# Fitting a nanobody to a DUF3887 protein

A phenylalanine, set between a methionine and a leucine, marks our site on the DUF3887 domain-containing protein of *Mycolicibacterium bacteremicum*. We follow a 117-residue nanobody as it is mutated against this target. All structures and binding outcomes here are computed predictions, with no laboratory measurement behind them.

Target: MPPTAAAEVAPDQVALSTLDEIVRGDFPAAAAEFNPTMKMFLSPPALQQSWDMYQQMFGRYVSHGMPENIARGDATVVNVPLQMAQRPGQFRLTVQPDGSVASLTFLREGVPVP

Starting nanobody: QVQLQESGGGLVQPGGSLRLSCAASGSISEDDMIGWYRQAPGKQREPVAISIMAFFPTYAEPVKGRFTISRDNAQNKVYLQMNSLKPEDTAVYYCWLFGGSTVTDSWGQGTQVTVSS

A model of the two together, with the target as the first chain:
Amino acid sequence: MPPTAAAEVAPDQVALSTLDEIVRGDFPAAAAEFNPTMKMFLSPPALQQSWDMYQQMFGRYVSHGMPENIARGDATVVNVPLQMAQRPGQFRLTVQPDGSVASLTFLREGVPVP
Amino acid sequence: QVQLQESGGGLVQPGGSLRLSCAASGSISEDDMIGWYRQAPGKQREPVAISIMAFFPTYAEPVKGRFTISRDNAQNKVYLQMNSLKPEDTAVYYCWLFGGSTVTDSWGQGTQVTVSS
Repeated sequence: MPPTAAAEVAPDQVALSTLDEIVRGDFPAAAAEFNPTMKMFLSPPALQQSWDMYQQMFGRYVSHGMPENIARGDATVVNVPLQMAQRPGQFRLTVQPDGSVASLTFLREGVPVP
Repeated sequence: QVQLQESGGGLVQPGGSLRLSCAASGSISEDDMIGWYRQAPGKQREPVAISIMAFFPTYAEPVKGRFTISRDNAQNKVYLQMNSLKPEDTAVYYCWLFGGSTVTDSWGQGTQVTVSS
């Protein structure tokens, strides 16, 4: 019996790919997975401004830690620890079942997932 | 669900200012998106300003430099300071909250802003 390979959405990979695109400065690529509401509100220039301001407050990006997936109904909240040059932070993404991004935030360390 | 209630709308002359307030019934988390949308007659509801982190906001192009969003998480309130108002700013303004971790949204009932000479 051959194995059945059904590839489902991997929310942590969506989050890490999005973070990589942000860190590389490819904000259009990062925004490509946003759902329609996020695309309207958080345009590539707005996302760039958000990241630039975050780095002004937290220092330049250094690395990220292991993503953590937290189930919330059909969606998954992915929390990715960030090592920034001046203080640690978190990158938090909400991934819907279809793989689109419903929310994206840059946070200080210690903000709990509600 | 967080309940949202707007206030502060009204009639103002071009060039004038208004400050909208939005009171939330519960705590606003730092990972919540909260902000303002507007809907002019015959048009789709559109984003105006949102706070996606406690310390920086984003704005739609037509309002940049004129509108300022702020949030007071301790009092569970969000504000929209609108300066240099223009007739095209005439709309019903809605407070909006999206719980990033709850994946739910809440809308206020809206407050009318009319900019007319």

Numbering runs sequentially along each chain rather than by an antibody scheme, and that target phenylalanine is Phe41. Each trial mutates the baseline, the best nanobody so far, and is compared with it. The first baseline has no reliable placement on the target.

## Trial 1: Ser29Asn+Thr58Asp

Q: The binder's Ser29, in the CDR1 loop, and Thr58, in CDR2, have no dependable contacts. Is it true that Ser29Asn+Thr58Asp would impair recognition?

A: True, predicted recognition is impaired. The added amide and acid leave the placement uncertain, so contacts cannot explain why. Both are dropped.

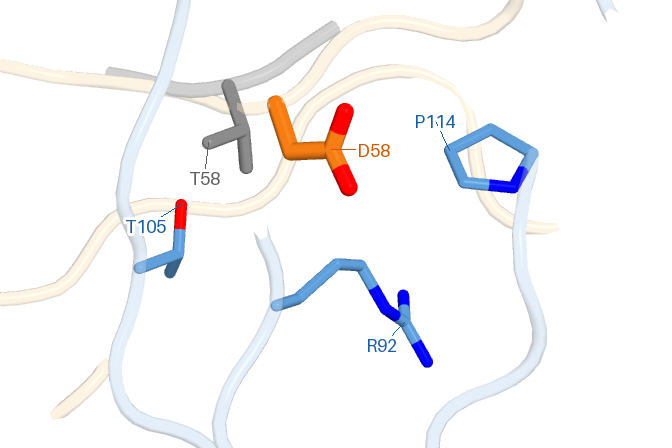
Thr58Asp near target Arg92, Thr105 and Pro114, with the old binder laid onto the new pose (old side chain gray, new orange, target residues blue). Throughout, dashed lines are the polar contacts of just the one model drawn; only those that persist from model to model count as bonds in the text.

## Trial 2: Ile50Tyr

Q: The partners of Ile50, in CDR2, are likewise unknown. Could Ile50Tyr cost the binder some grip?

A: Yes, the modelled grip loosens, and isoleucine stays. With neither version placed reliably, the cause is unclear.

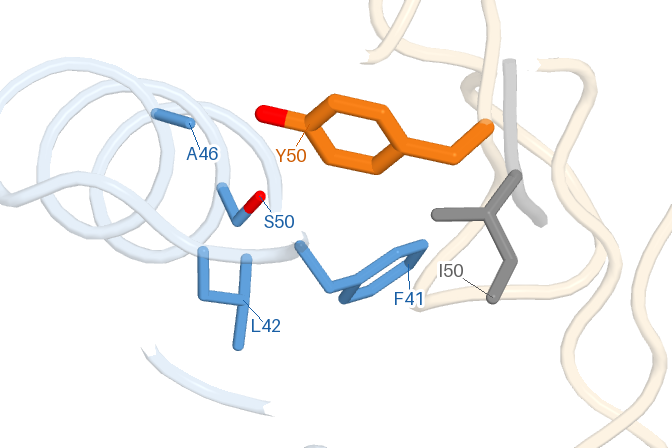
Ile50Tyr with target Phe41, Leu42, Ala46 and Ser50.

## Trial 3: Ser29Tyr

Q: Ser29Tyr replaces a small CDR1 residue that has no established partner. What would you expect it to do to binding strength?

A: Probably strengthen it, the prediction says. The nanobody now settles into a definite position, with its Tyr29 against target Pro114. Aromatic rings stack well on proline, which may supply an anchor. This becomes the baseline.

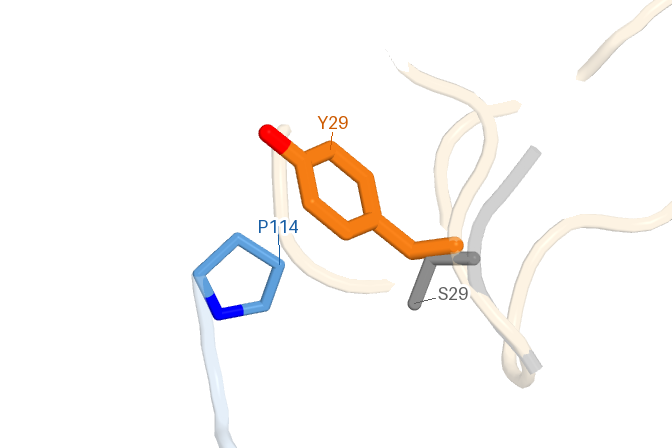
Ser29Tyr with target Pro114.

## Trial 4: Tyr29His+Glu30Arg

Q: Binder Tyr29 rests on target Pro114, while neighbouring Glu30 forms a salt bridge with target Arg108 and touches Val111. Tyr29His+Glu30Arg would impair recognition: true?

A: True, predicted recognition is badly impaired, and the pair is discarded. No dependable pose remains. Arginine may repel target Arg108, and histidine offers the proline a smaller ring, but their effects cannot be separated.

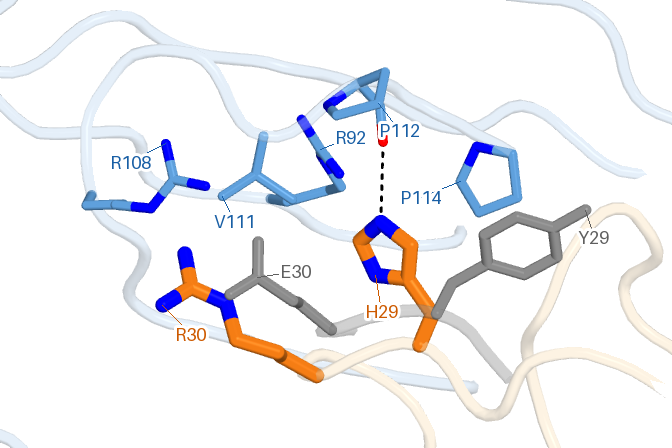
Tyr29His+Glu30Arg with target Arg92, Arg108, Val111, Pro112 and Pro114.

## Trial 5: Phe55Val+Gly100Lys

Q: In CDR2, Phe55 lies against target Ser50 and Phe106; in CDR3, the backbone of Gly100 hydrogen-bonds to target Thr94. Could Phe55Val+Gly100Lys loosen the grip?

A: Yes, the computed grip loosens, so the baseline stands. The placement becomes uncertain. Valine may be too short to replace the ring, or lysine may crowd the target's strands.

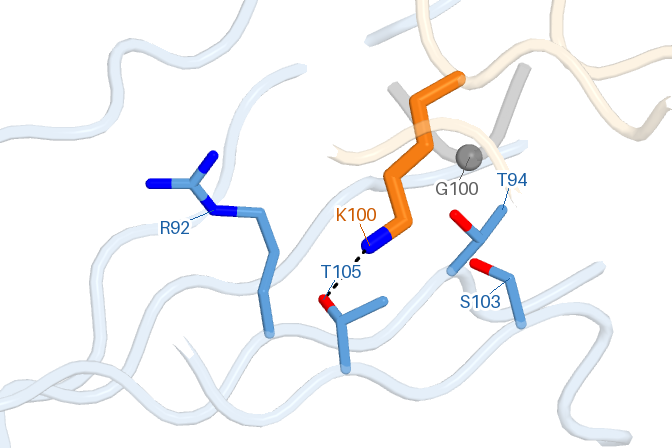
Gly100Lys with target Arg92, Thr94, Ser103 and Thr105.

## Trial 6: Asp31Leu+Thr58Met

Q: Asp31, in CDR1, pairs its charge with target Arg92 and touches Thr105 and Leu107. Binder Thr58 grazes target Phe41 and Ala46. What might Asp31Leu+Thr58Met do to binding?

A: It is predicted to weaken it greatly, and is not kept. The nanobody loses its defined position. The missing salt bridge is a plausible cause, though the longer methionine may also fit poorly.

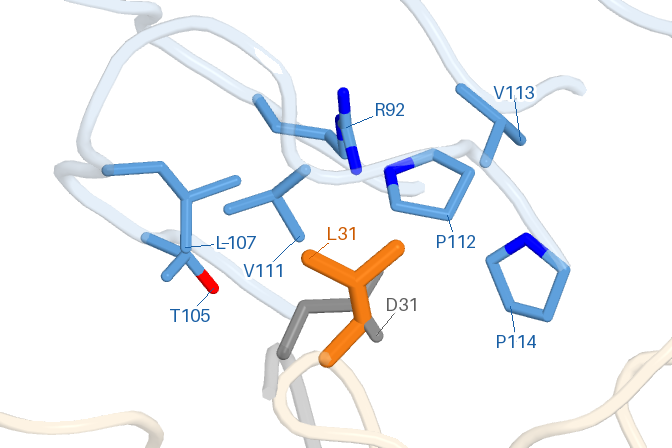
Asp31Leu with target residues including Arg92, Thr105 and Leu107.

## Trial 7: Glu30Thr+Phe55Thr

Q: Binder Glu30 meets target Arg108 and Val111, and binder Phe55 meets target Ser50 and Phe106. True or false: Glu30Thr+Phe55Thr would impair recognition?

A: True, modelled recognition falls sharply, and the baseline is unchanged. No new contacts can be trusted. A charge and an aromatic ring disappear together, and either loss could contribute.

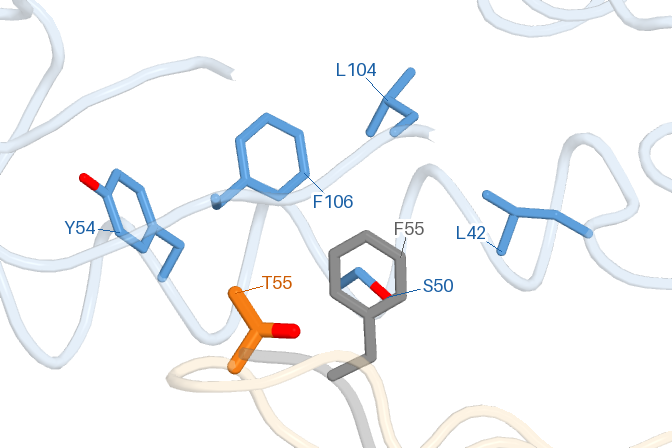
Phe55Thr with target Leu42, Ser50, Tyr54, Leu104 and Phe106.

## Trial 8: Phe56Tyr

Q: Phe56, in CDR2, leans on the target's helical Met53. Could Phe56Tyr cost some grip?

A: No, the predicted grip stays about as before. Tyrosine touches the same methionine, suggesting that the ring does the work and the hydroxyl adds little. The baseline keeps phenylalanine.

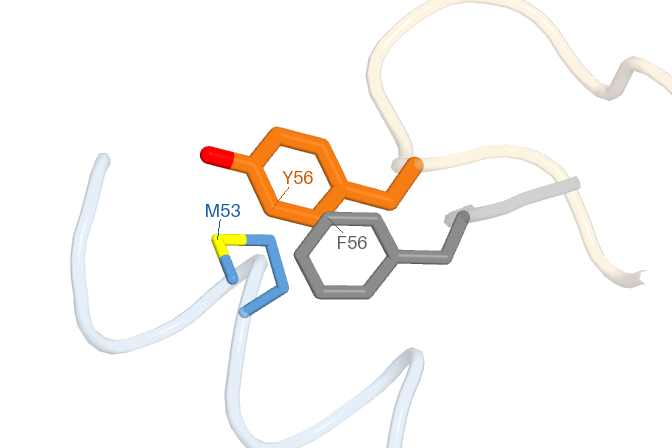
Phe56Tyr with target Met53.

## Trial 9: Val103Glu

Q: Val103, in CDR3, sits against Arg72, Ala75 and Thr94 on the target's strands. How would you expect Val103Glu to affect binding, if at all?

A: Expect it to become much weaker, so valine stays. The variant has no trustworthy pose. Although target Arg72 offers an opposite charge, this spot probably suits compact nonpolar packing, and partly burying a carboxylate costs it favorable contact with water.

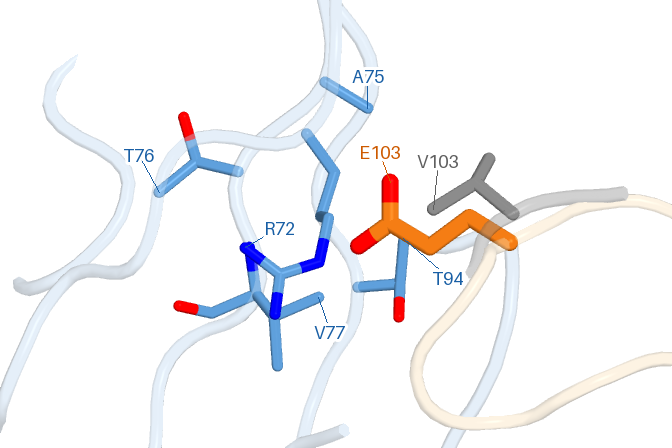
Val103Glu, laid onto the earlier design's pose, with target Arg72, Ala75, Thr76, Val77 and Thr94.

## Trial 10: Ile52Val+Ala54Val

Q: In CDR2, Ile52 brushes target Thr105, and Ala54 brushes target Tyr54 and Phe106. Is it true that Ile52Val+Ala54Val would impair recognition?

A: Not true; computed recognition stays about steady. Val52 lightly touches target Leu104 and Thr105, Val54 has no consistent partner, and binder Thr58 gains a hydrogen bond to the backbone of target Phe41. Perhaps such light contacts leave little to lose. Neither mutation is adopted.

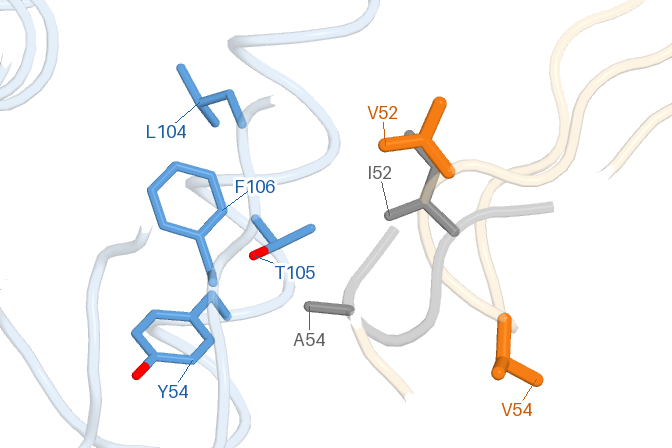
Ile52Val+Ala54Val with target Tyr54, Leu104, Thr105 and Phe106.

## Trial 11: Glu30Arg+Phe56Ile

Q: Binder Glu30 pairs with target Arg108 and touches Val111, while binder Phe56 covers target Met53. Could Glu30Arg+Phe56Ile cost the binder some of its hold?

A: Yes, the predicted hold loosens greatly, and both are rejected. The placement is again uncertain. Both variants carrying Arg30 fare badly, consistent with charge repulsion, but losing the ring at position 56 may matter too.

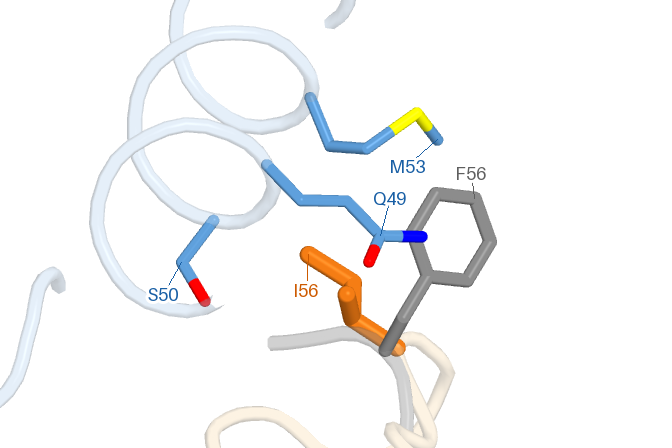
Phe56Ile with target Gln49, Ser50 and Met53.

## Trial 12: Glu30Asp+Thr58Val

Q: Glu30Asp+Thr58Val shortens the acid facing target Arg108 and Val111, and swaps a hydroxyl for a methyl where the binder skims target Phe41 and Ala46. What should happen to binding strength?

A: It is predicted to rise greatly, giving a new baseline. Asp30 keeps both contacts, including the salt bridge, and Val58 just reaches target Phe41. Elsewhere, binder Met53 gains contact with target Leu104, and binder Phe56 with target Leu42. CDR2 may be seating more snugly, though neither mutation alone can be credited.

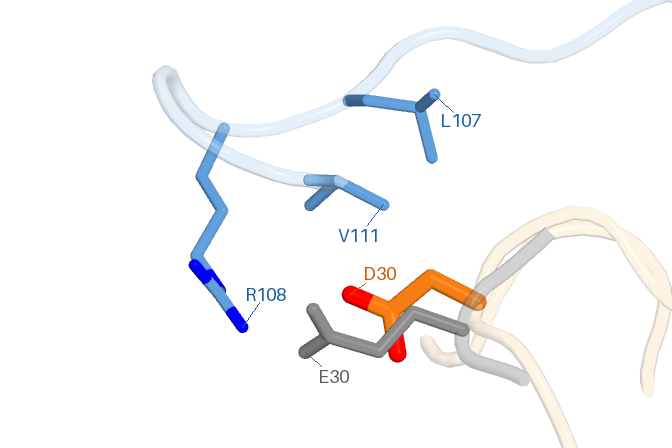
Glu30Asp with target Leu107, Arg108 and Val111.

## Trial 13: Phe55Leu+Ser101Thr

Q: Binder Phe55 now nestles among target Ser50, Met53, Tyr54, Met57 and Phe106, while Ser101 in CDR3 touches target Pro114. Phe55Leu+Ser101Thr would impair recognition: true?

A: True, predicted recognition suffers heavily, and the baseline stands. No clear pose survives. Leucine is hydrophobic but may not fill this pocket as a flat ring does; threonine's extra methyl could also interfere.

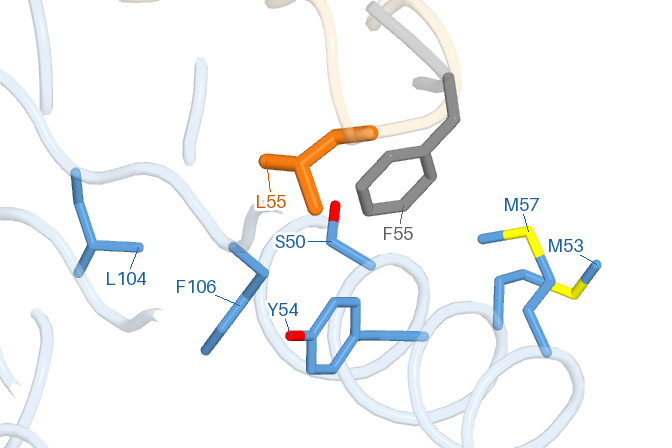
Phe55Leu with target Ser50, Met53, Tyr54, Met57, Leu104 and Phe106.

## Trial 14: Met33Lys

Q: Met33, in CDR1, rests against target Met38. Could Met33Lys cost some grip?

A: Yes, the modelled grip loosens sharply, so methionine stays. Lys33 hydrogen-bonds to target Ser103 but gives up the Met38 contact. One polar bond probably cannot repay the lost packing and the cost of putting a charge beside a greasy patch.

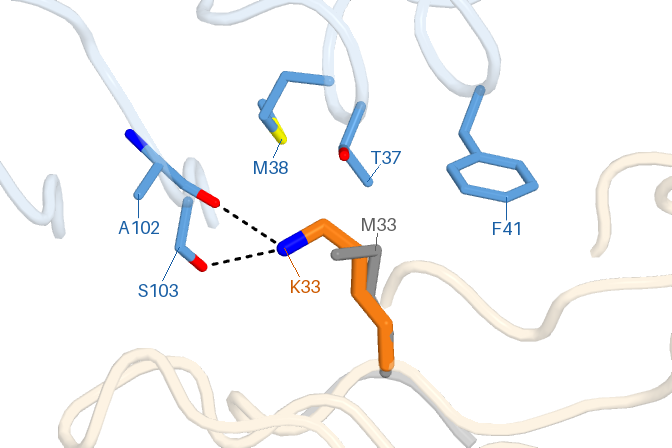
Met33Lys with target Thr37, Met38, Phe41, Ala102 and Ser103.

## Trial 15: Pro57Ala+Gly100Ala

Q: Pro57, in CDR2, has no lasting target contact, and binder Gly100 bonds through its backbone to target Thr94. What would you expect Pro57Ala+Gly100Ala to do to binding?

A: Strengthen it greatly, by the prediction, and both are carried forward. Ala57 still has no regular partner, and Ala100 keeps the backbone bond. Binder Val58 now packs against target Phe41, and binder Ser101 hydrogen-bonds to the backbone of target Pro114. Binder Asp31 trades packing on target Arg92 and Thr105 for Pro114. Removing proline frees a backbone while replacing glycine restricts one, so either may help by adjusting loop shape.

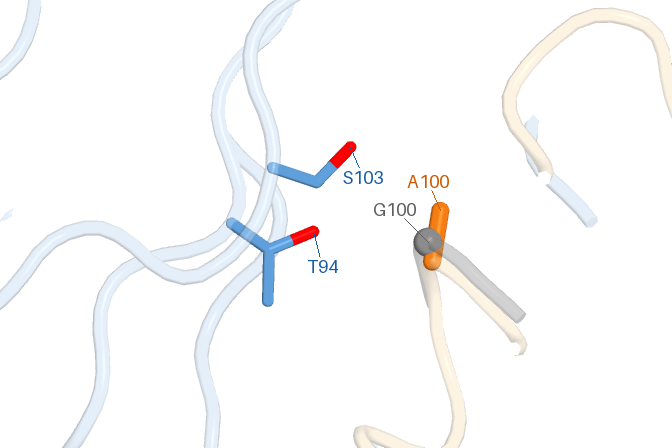
Gly100Ala with target Thr94 and Ser103.

## Trial 16: Asp30Tyr+Phe55Trp

Q: Binder Asp30 engages target Arg108 and Val111, and binder Phe55 occupies the pocket between the target's helix and Phe106. Is it true that Asp30Tyr+Phe55Trp would impair recognition?

A: Not true; predicted recognition holds roughly steady, and the baseline is retained. Tyr30 keeps the Val111 contact without the salt bridge, while Trp55 keeps the pocket and hydrogen-bonds to the backbone of target Phe106. Binder Asp31 and Phe98 gain contacts with target Thr105 and Thr37, respectively. However, binder Ile52 and Met53 lose packing on target Leu42 and Ser50, and binder Ser101 loses its hydrogen bond. The gains and losses may cancel.

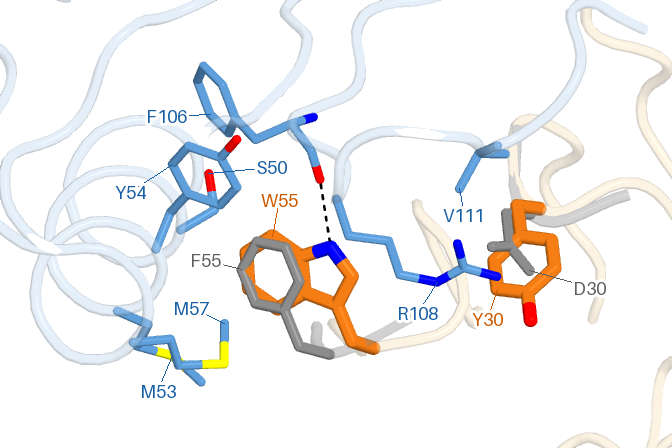
Asp30Tyr+Phe55Trp with target Ser50, Met53, Tyr54, Met57, Phe106, Arg108 and Val111.

## Ser29Tyr+Glu30Asp+Pro57Ala+Thr58Val+Gly100Ala

The best design overall comes from trial 15 and includes the mutations of trials 3 and 12. It has a confidently modelled interface and is predicted to bind far better than the starting nanobody.

Final nanobody: QVQLQESGGGLVQPGGSLRLSCAASGSIYDDDMIGWYRQAPGKQREPVAISIMAFFAVYAEPVKGRFTISRDNAQNKVYLQMNSLKPEDTAVYYCWLFGASTVTDSWGQGTQVTVSS

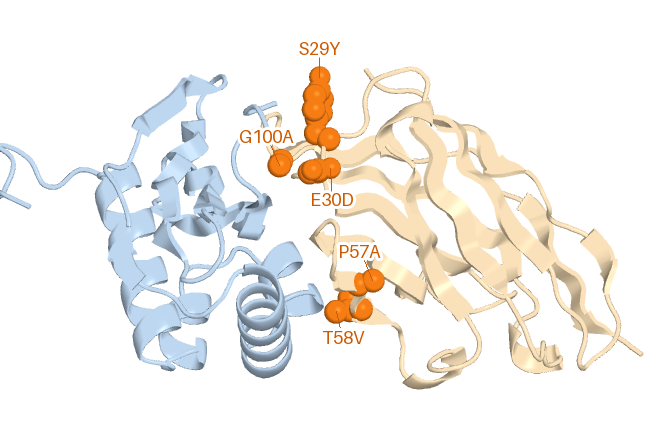
The whole final complex, with the target pale blue, the binder pale orange and side chains that differ from the start as orange spheres.

## What this target wants

The predictions favor a hydrophobic centre. Binder Tyr37, Pro47, Ile50, Ile52, Val58 and Trp96 surround target Phe41, while binder Met53 reaches target Leu104 and Phe106. Aromatic rings appear to suit binder position 29 (Tyr, on target Pro114), position 55 (Phe or Trp, beside target Phe106) and position 56 (Phe or Tyr, on target Met53).

Around this centre, they favor binder Asp30 and Asp31 facing target Arg108 and Arg92, although the first salt bridge can be spared when Tyr30 comes with Trp55. Alanines at binder positions 57 and 100 are favored as a pair, with the backbone bond to target Thr94 intact.

The clearest things to avoid are charges replacing nonpolar packing, as in Met33Lys and Val103Glu. The predictions also disfavor arginine at binder position 30, leucine at 31 and smaller nonaromatic residues at 55 or 56, though that evidence comes only from paired mutations.